# Minibinder variants against an Imm32 family immunity protein

A phenylalanine on a helix, close to an acidic loop, marks one end of the binding site on this Imm32 family immunity protein from Actinomycetes. From there the site runs past two histidines to a loop bearing more aromatic side chains.

Target sequence: MTGGGVVLKLLREDSTGEMELSGTRSELLILVRDLRIGQGEIDMAKISDPSPYGRSLSRIEIRKASGNLRISSSGDGESLEVEGGLESLALLADNIDGFALEADQDDHLHVDYFPEHDYLADGSESLVVCIEGDAPELS

Starting minibinder, 89 residues: MSINFKILLELIKAGDKEGILEIIKEMAKDYKENPALFLILFREIELIKEHLGKEGAKEILKEYLRLMGKLLKYQPEFVEYIKKNYINQ

Co-folded model of the target and the binder:
């Protein structure tokens, strides 16, 4: 249900495999909850203008497996898949949780594989996490 | 504006260190609108080493960390990986 509410936005550039996940702190914390559980399906906002990315994706799918996390787009191109062991899912959840609590709209959390990564498997596609639409109207 | 990935590859293959450094400056200016390009340079680090050598790659990554370091505050393990494997060697 994405009618009038704000939900997470997931954008992808197919030529590079780069993805951006953005939303409010509370929306990111929903993702954190599902990562810690080790399963979940979260619908994304449909974005009419995904620039500078090529398109928007429809959902995130979380699946428990073994070992470090593989982050990839699904075969139909509509989902971001996150799969791996509960310990690795929890490490990702901890990083997003801390980011959602402390970061501002200028900050980025990059979830990108490098050798000896604590929780990502080789072959994972790039993901950047951003806070958006959460600025208080304090004036 | 947006950084064209093909232009970056051409600069790397040409060994154009100054061109690559200018791309890094543009990334630092554009990170809010183009955060996905932020790490694209690192994914090509082996190609950079091939065309500019180990010392050229070190220089590029030092400037990358100098300009992007504040933006990397949520990836401290990545920063330490870069320092350990490409700068402090």
């Amino acid at each position: 249900m994405t009618g009038g509410g704000v939900v997470l936005k997931l954008l992808r550039e197919d030529s590079t495999g780069e993805m951006e996940l953005s939303g409010t702190r509370s929306e990111l914390l929903i993702l954190v909850r599902d990562l810690r559980i080790g399963q979940g399906e979260i619908d994304m906002a449909k974005i009419s203008d995904p620039s500078p990315y090529g398109r928007s994706l429809s959902r995130i799918e979380i699946r428990k497996a073994s070992g470090n996390l593989r982050i990839s787009s699904s075969g139909d191109g509509e989902s971001l898949e996150v799969e791996g062991g509960l310990e690795s899912l929890a490490l990702l959840a901890d990083n997003i949780d801390g980011f959602a609590l402390e970061a501002d709209q200028d900050d980025h959390l990059h979830v990108d594989y490098f050798p000896e990564h604590d929780y990502l498997a080789d072959g994972s596609e790039s993901l950047v996490v951003c806070i958006e639409g959460d600025a208080p109207e304090l004036s | 504006m947006s950084i064209n990935f093909k232009i970056l590859l051409e600069l790397i293959k040409a060994g154009d260190k100054e061109g690559i450094l200018e791309i890094i400056k543009e990334m630092a200016k554009d990170y809010k609108e183009n955060p996905a390009l932020f790490l694209i340079l690192f994914r090509e680090i082996e190609l950079i080493k091939e065309h500019l050598g180990k010392e050229g790659a070190k220089e590029i990554l030092k400037e990358y960390l100098r300009l992007m370091g504040k933006l990397l505050k949520y990836q401290p393990e990545f920063v330490e990986y870069i320092k350990k494997n490409y700068i402090n060697q």

Every structure and outcome described here was predicted by computation, and none was measured. Each round mutated the baseline, meaning the best design up to that point. Target residues are always identified as such, and all others belong to the binder.

## Round 1: K32→R, F38→V, F78→D

Together, K32→R, F38→V and F78→D ranked far worse than the starting design. K32 in helix 2 had formed a salt bridge with target D106, loop residue F38 had rested on target H110, and F78 in helix 5 had met target F114. The variant could not be placed reliably. Putting a carboxylate against an aromatic ring may have been costly, but the three effects could not be separated.

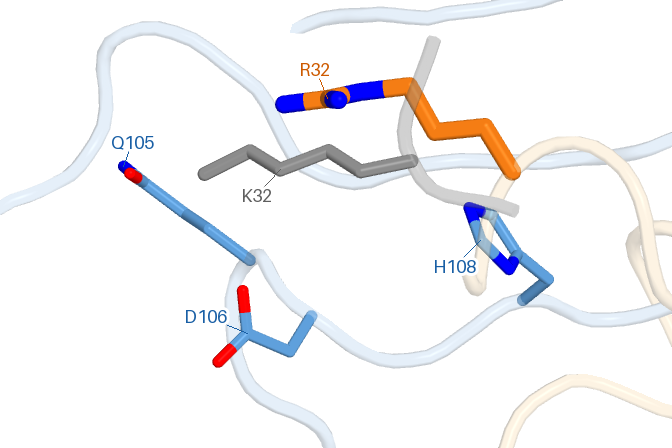
K32→R near target Q105, D106 and H108, with the variant laid onto the earlier pose, the old side chain gray, the new one orange and target residues blue. Only one of the repeated predictions is pictured each time, with dashes for its possible hydrogen bonds; the description keeps to bonds found in a majority of the models.

## Round 2: Y31→R, F38→A

Y31→R with F38→A left the ranking about level, and the baseline stayed. Y31 in helix 2 had lain against target H108, whereas arginine only grazed target Q105 and D106. A38 still reached target H110, suggesting that this contact did not need a ring. Q75 lost its hydrogen bond to the backbone of target H108, but new contacts, including S2 with target P52, may have compensated.

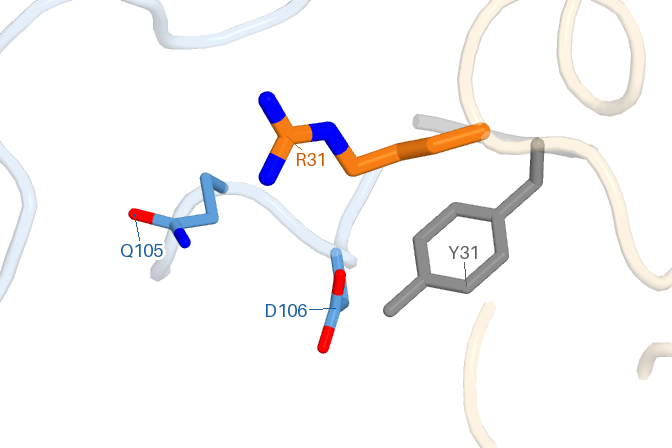
Y31→R near target Q105 and D106, with the old binder laid onto the new pose.

## Round 3: F5→K

F5→K ranked better and became the baseline. Neither side chain at this helix 1 position kept a steady contact with the target, so the contacts did not explain the predicted gain. Lysine generally suits a solvent-facing position better than phenylalanine does, which may have helped.

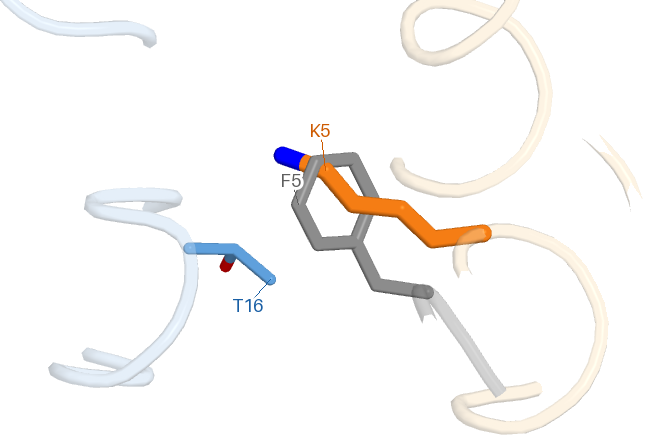
F5→K, shown with target T16.

## Round 4: L39→A, L72→I

The loop mutations L39→A and L72→I brought a predicted loss and were dropped. L39 had sat against target D112, while the shorter alanine only skimmed target E18, D112 and S126. Position 72 had no lasting target contact in either form. The thinner contact at 39 was therefore the likelier cause, although it was not tested alone.

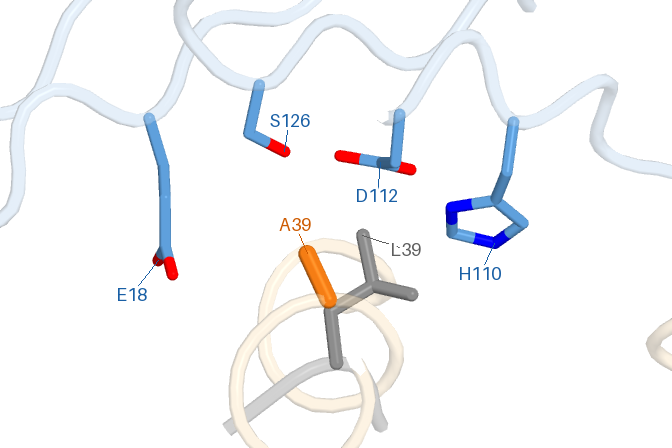
L39→A among target E18, H110, D112 and S126.

## Round 5: Y31→T, L72→S, E77→L

A large predicted loss followed Y31→T, L72→S and E77→L, and none was kept. In the baseline, Y31 lay against target H108 and H110 and hydrogen-bonded to the latter. L72 had no steady partner, and E77 in helix 5 sat near the like charge of target D118. No dependable pose emerged for the variant. Threonine lacks tyrosine's reach, which may have outweighed any relief of charge repulsion.

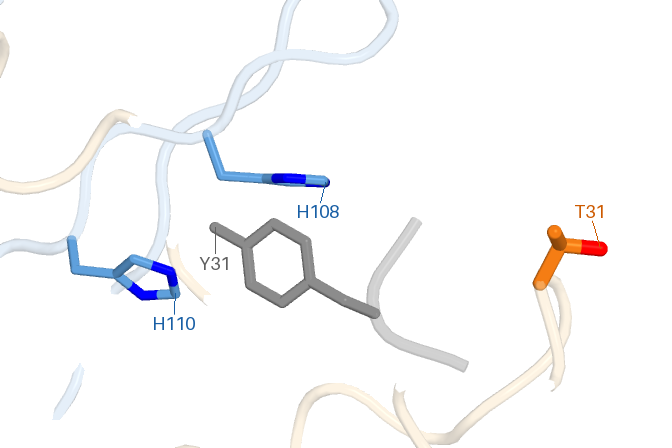
Y31→T beside target H108 and H110, with the variant laid onto the earlier pose.

## Round 6: K32→R, L72→A, Y81→D

The variant carrying K32→R, L72→A and Y81→D ranked far lower and was set aside. K32 had paired with target D106, Y81 in helix 5 had covered target F114 and P115, and L72 had stayed out of the interface. The new binding geometry was too uncertain to read. Since arginine preserves the charge at 32, an aspartate facing a nonpolar patch was the more obvious suspect, though an unproven one.

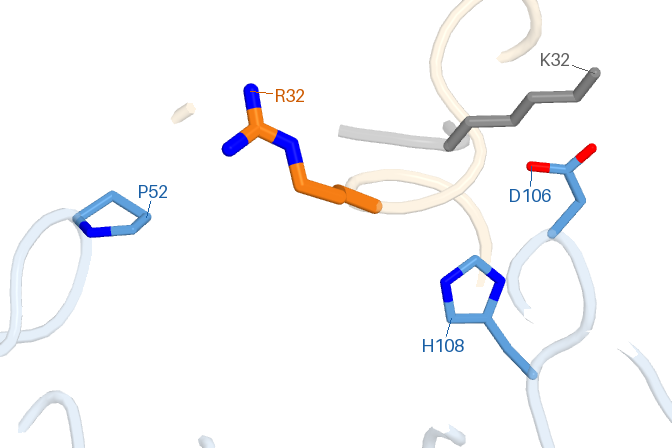
K32→R near target P52, D106 and H108, with the variant laid onto the earlier pose.

## Round 7: P35→K, A36→N, F78→T

P35→K, A36→N and F78→T ranked worse, leaving the baseline in place. In the loop after helix 2, K35 kept proline's contact with target H108 and formed a salt bridge with target E20, but lost target V128. N36 gave up alanine's contact with target E18, and T78 hardly reached target F114. The binder shifted, and Y31 lost its hydrogen bond to target H110. The added charge pairing apparently did not make up for the lost fit.

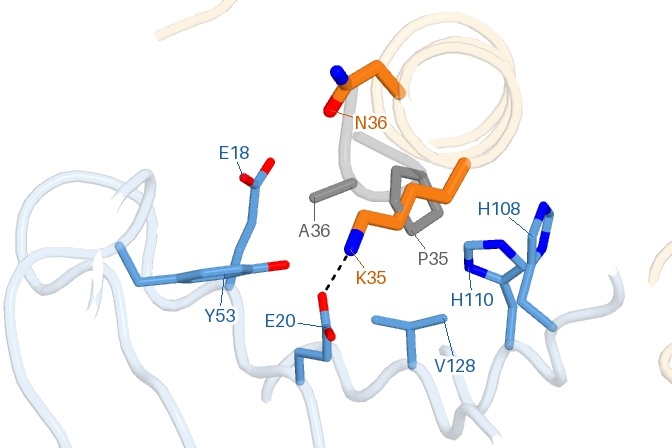
P35→K and A36→N with target E18, E20, Y53, H108, H110 and V128.

## Round 8: P35→T

On its own, P35→T ranked lower and was not retained. Proline had nestled against target H108 and V128, while threonine made only glancing contact with target H110 and V128. The pose moved, again breaking the hydrogen bond from Y31 to target H110. Proline restricts the backbone, so both replacements may have loosened a loop that positioned its neighbours.

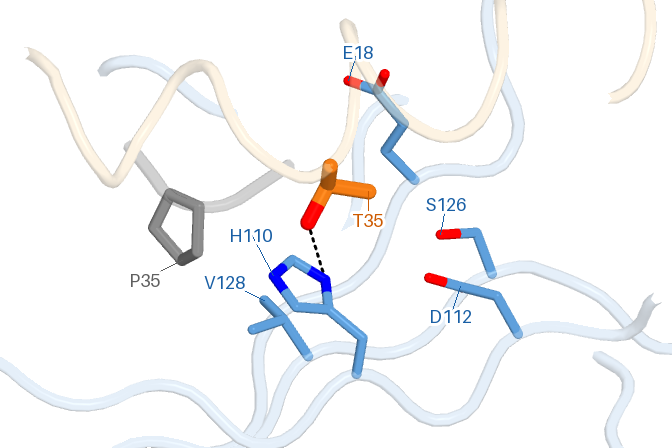
P35→T near target E18, H110, D112, S126 and V128, with the old binder laid onto the new pose.

## Round 9: L39→T

L39→T produced a predicted gain and was carried forward. Leucine had leaned on target D112, whereas threonine hydrogen-bonded to target E18. Nearby, F42 in helix 3 added a contact with target Y113. A small hydroxyl-bearing side chain plausibly suited these acidic surroundings, offering a bond that neither leucine nor alanine could make.

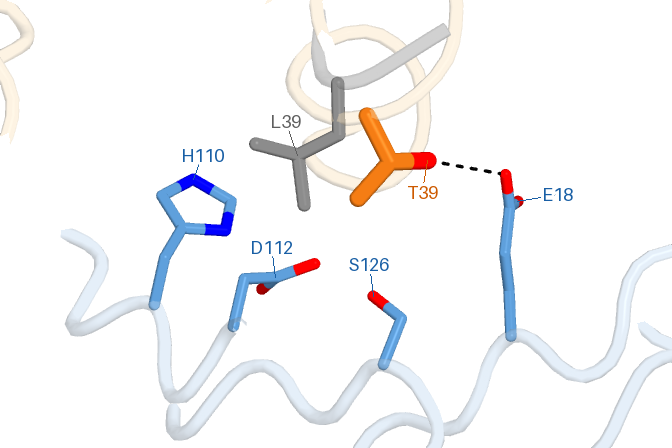
L39→T among target E18, H110, D112 and S126.

## Round 10: F42→V, R43→M, Y74→S

With F42→V, R43→M and Y74→S, the design ranked far worse, so the baseline held. F42 had engaged target Y113 and F114, and its helix neighbour R43 had formed a salt bridge with target D112. Loop residue Y74 had occupied a pocket of target F99, A103, D107 and L109, hydrogen-bonding to the backbone of target A103. The variant had no trustworthy placement. Two rings and a charge went at once, so no single mutation could be blamed.

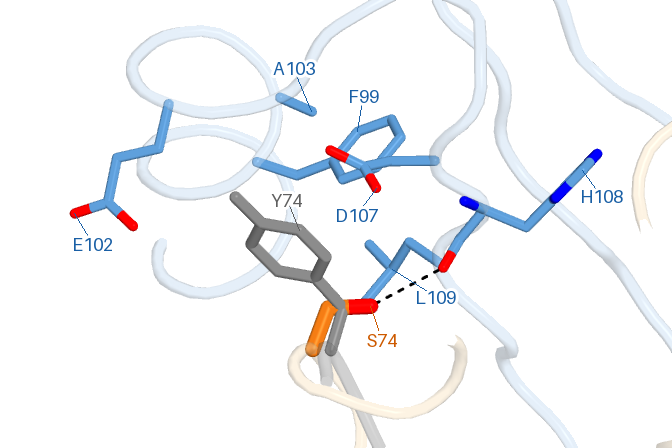
Y74→S with target F99, E102, A103, D107, H108 and L109.

## Round 11: F38→S, L52→F, Y74→F

F38→S, L52→F and Y74→F ranked higher, and all three entered the baseline. S38 gave up the ring's contacts with target H110 and D112, while position 52 in helix 3 remained off the interface. F74 kept tyrosine's pocket contacts without its hydrogen bond, suggesting that the hydroxyl was dispensable.

The binder also repositioned. K5 formed a salt bridge with target E18 as T39 lost its hydrogen bond there, and A36 settled against target Y53 and V128. The predicted gain belonged to the set as a whole.

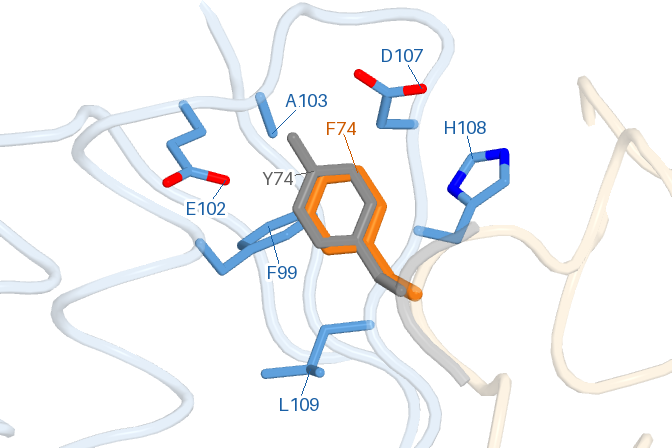
Y74→F with target F99, E102, A103, D107, H108 and L109.

## Round 12: S38→F

The reversal S38→F was a predicted loss, so serine stayed. The restored ring touched target H110, but the pose shifted, separating K5 and L37 from target E18 and A36 from target V128. A bulky residue here seemed to win a local contact at the expense of the wider fit, consistent with the tolerance of alanine in round 2.

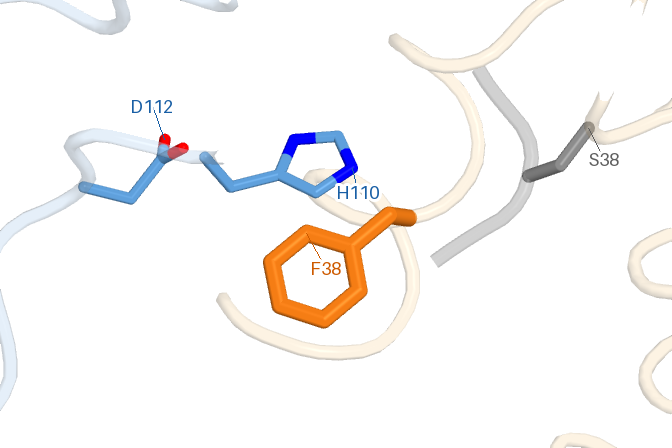
S38→F beside target H110 and D112, with the old binder laid onto the new pose.

## Round 13: Y31→L, A36→P, F74→L

Combining Y31→L, A36→P and F74→L gave a large predicted loss, and the set was discarded. L31 lost tyrosine's contact and hydrogen bond with target H110 and only brushed target H108. L74 left the pocket, retaining faint contact with target D107 and H108. P36 preserved alanine's contacts with target Y53 and V128, which made the two missing rings the more likely explanation.

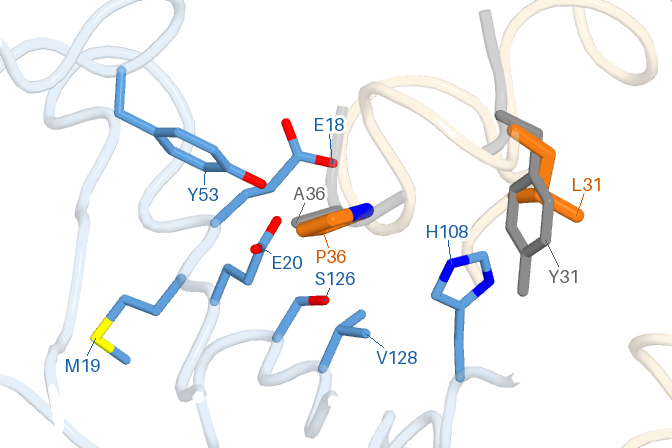
A36→P and Y31→L with target E18, M19, E20, Y53, H108, S126 and V128.

## Round 14: R43→L

R43→L ranked worse and was not adopted. Arginine had only grazed target T16, and leucine found no steady partner, so direct contacts explained little. The binder moved, pulling A36 off target Y53 and V128 and L37 off target E18, despite new hydrogen bonds from S38 and Q75. A polar side chain may be more comfortable near this acidic face.

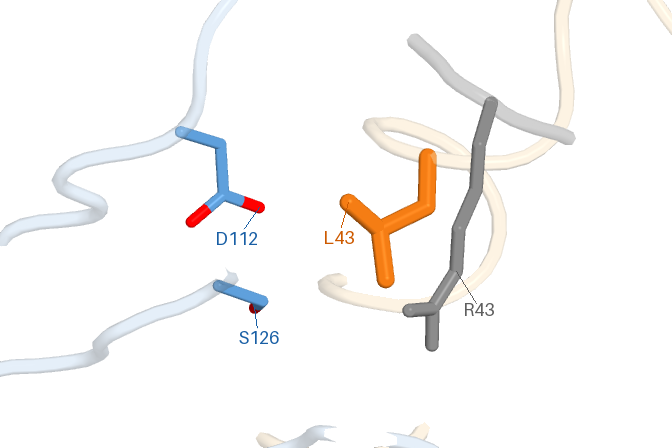
R43→L near target D112 and S126, with the old binder laid onto the new pose.

## Round 15: F74→V

The single mutation F74→V ranked far lower, and the baseline was unchanged. Valine touched target H108 in place of the pocket formed by target F99, A103, D107 and L109. Neighbouring K73 also lost its packing against target D107. This round isolated position 74, where a short, branched side chain appeared unable to replace a ring even though both are hydrophobic.

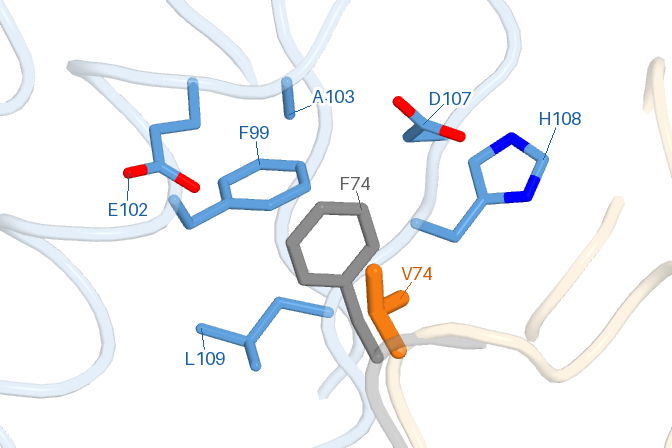
F74→V with target F99, E102, A103, D107, H108 and L109.

## Round 16: R43→H, F74→W

R43→H and F74→W together ranked better and formed the new baseline. Tryptophan kept phenylalanine's contacts, extended to target G98 and E102, and hydrogen-bonded to target D107. K73 gained a salt bridge with target D104. H43 merely exchanged a marginal contact with target T16 for one with target D122. The broad indole, with its NH donor, offered the likelier explanation, but neither mutation was tested separately.

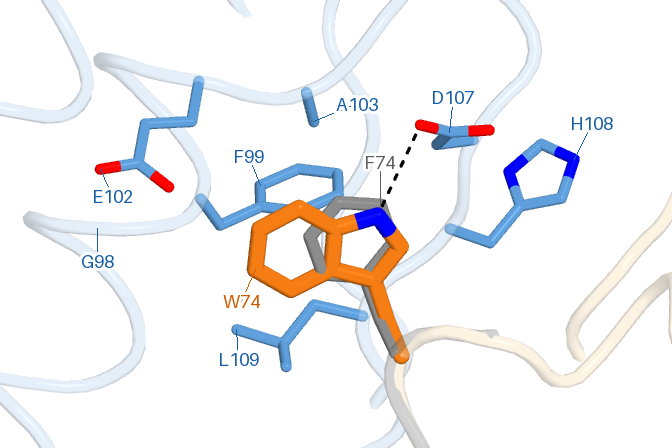
F74→W with target G98, F99, E102, A103, D107, H108 and L109.

## Round 17: S2→Y, W74→K

Pairing S2→Y with W74→K led to a predicted loss, and neither was kept. Near the N terminus, where serine had no steady partner, Y2 hydrogen-bonded to target E13 and rested on target P52. Of tryptophan's partners, K74 retained only target D107, and K73 lost its salt bridge with target D104. Emptying the pocket probably cost more than the tyrosine supplied.

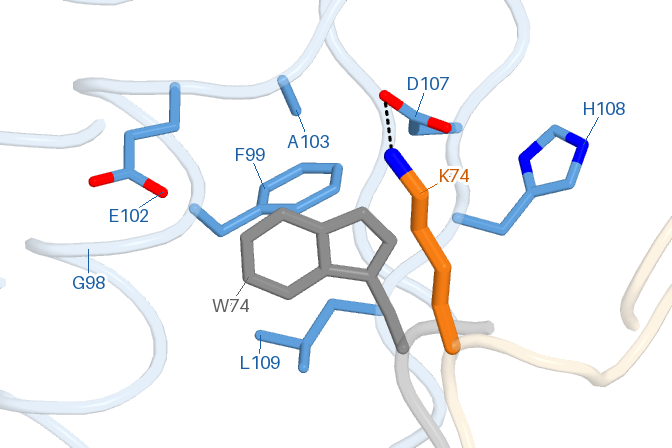
W74→K with target G98, F99, E102, A103, D107, H108 and L109.

## The highest-ranked design

The round 16 design was the best overall, ranking far better than the start with a confidently predicted interface. Its net mutations were F5→K, F38→S, L39→T, R43→H, L52→F and Y74→W.

Final sequence: MSINKKILLELIKAGDKEGILEIIKEMAKDYKENPALSTILFHEIELIKEHFGKEGAKEILKEYLRLMGKLLKWQPEFVEYIKKNYINQ

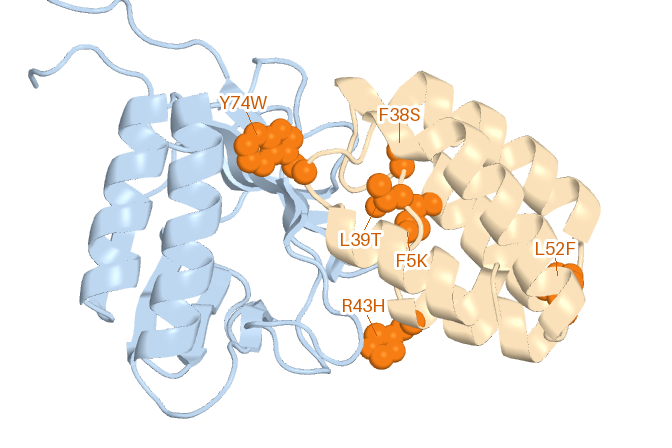
The final complex, with the target pale blue, the binder pale orange and side chains that differ from the start as orange spheres.

## What this target wants from a binder

The predictions most clearly favored an aromatic ring at binder position 74, in the pocket around target F99, with tryptophan in the best design. Every variant with serine, leucine, valine or lysine there ranked lower, although only valine was tested alone.

Other rings carried much of the remaining modelled interface: Y31 against target H108 and H110, and F42, F78 and Y81 around target F114. Support for these came from contacts and combined mutations, and one variant with arginine at 31 held level. K32 and K73 supplied positive charge for target D104, D106 and D107, as K5 did for target E18.

In the loop after helix 2, the predictions favored proline at 35, a small residue at 38 and threonine at 39. They weighed against bulk at 38, leucine at 43, and sets of mutations that replaced the rings around target F114 with small or acidic side chains.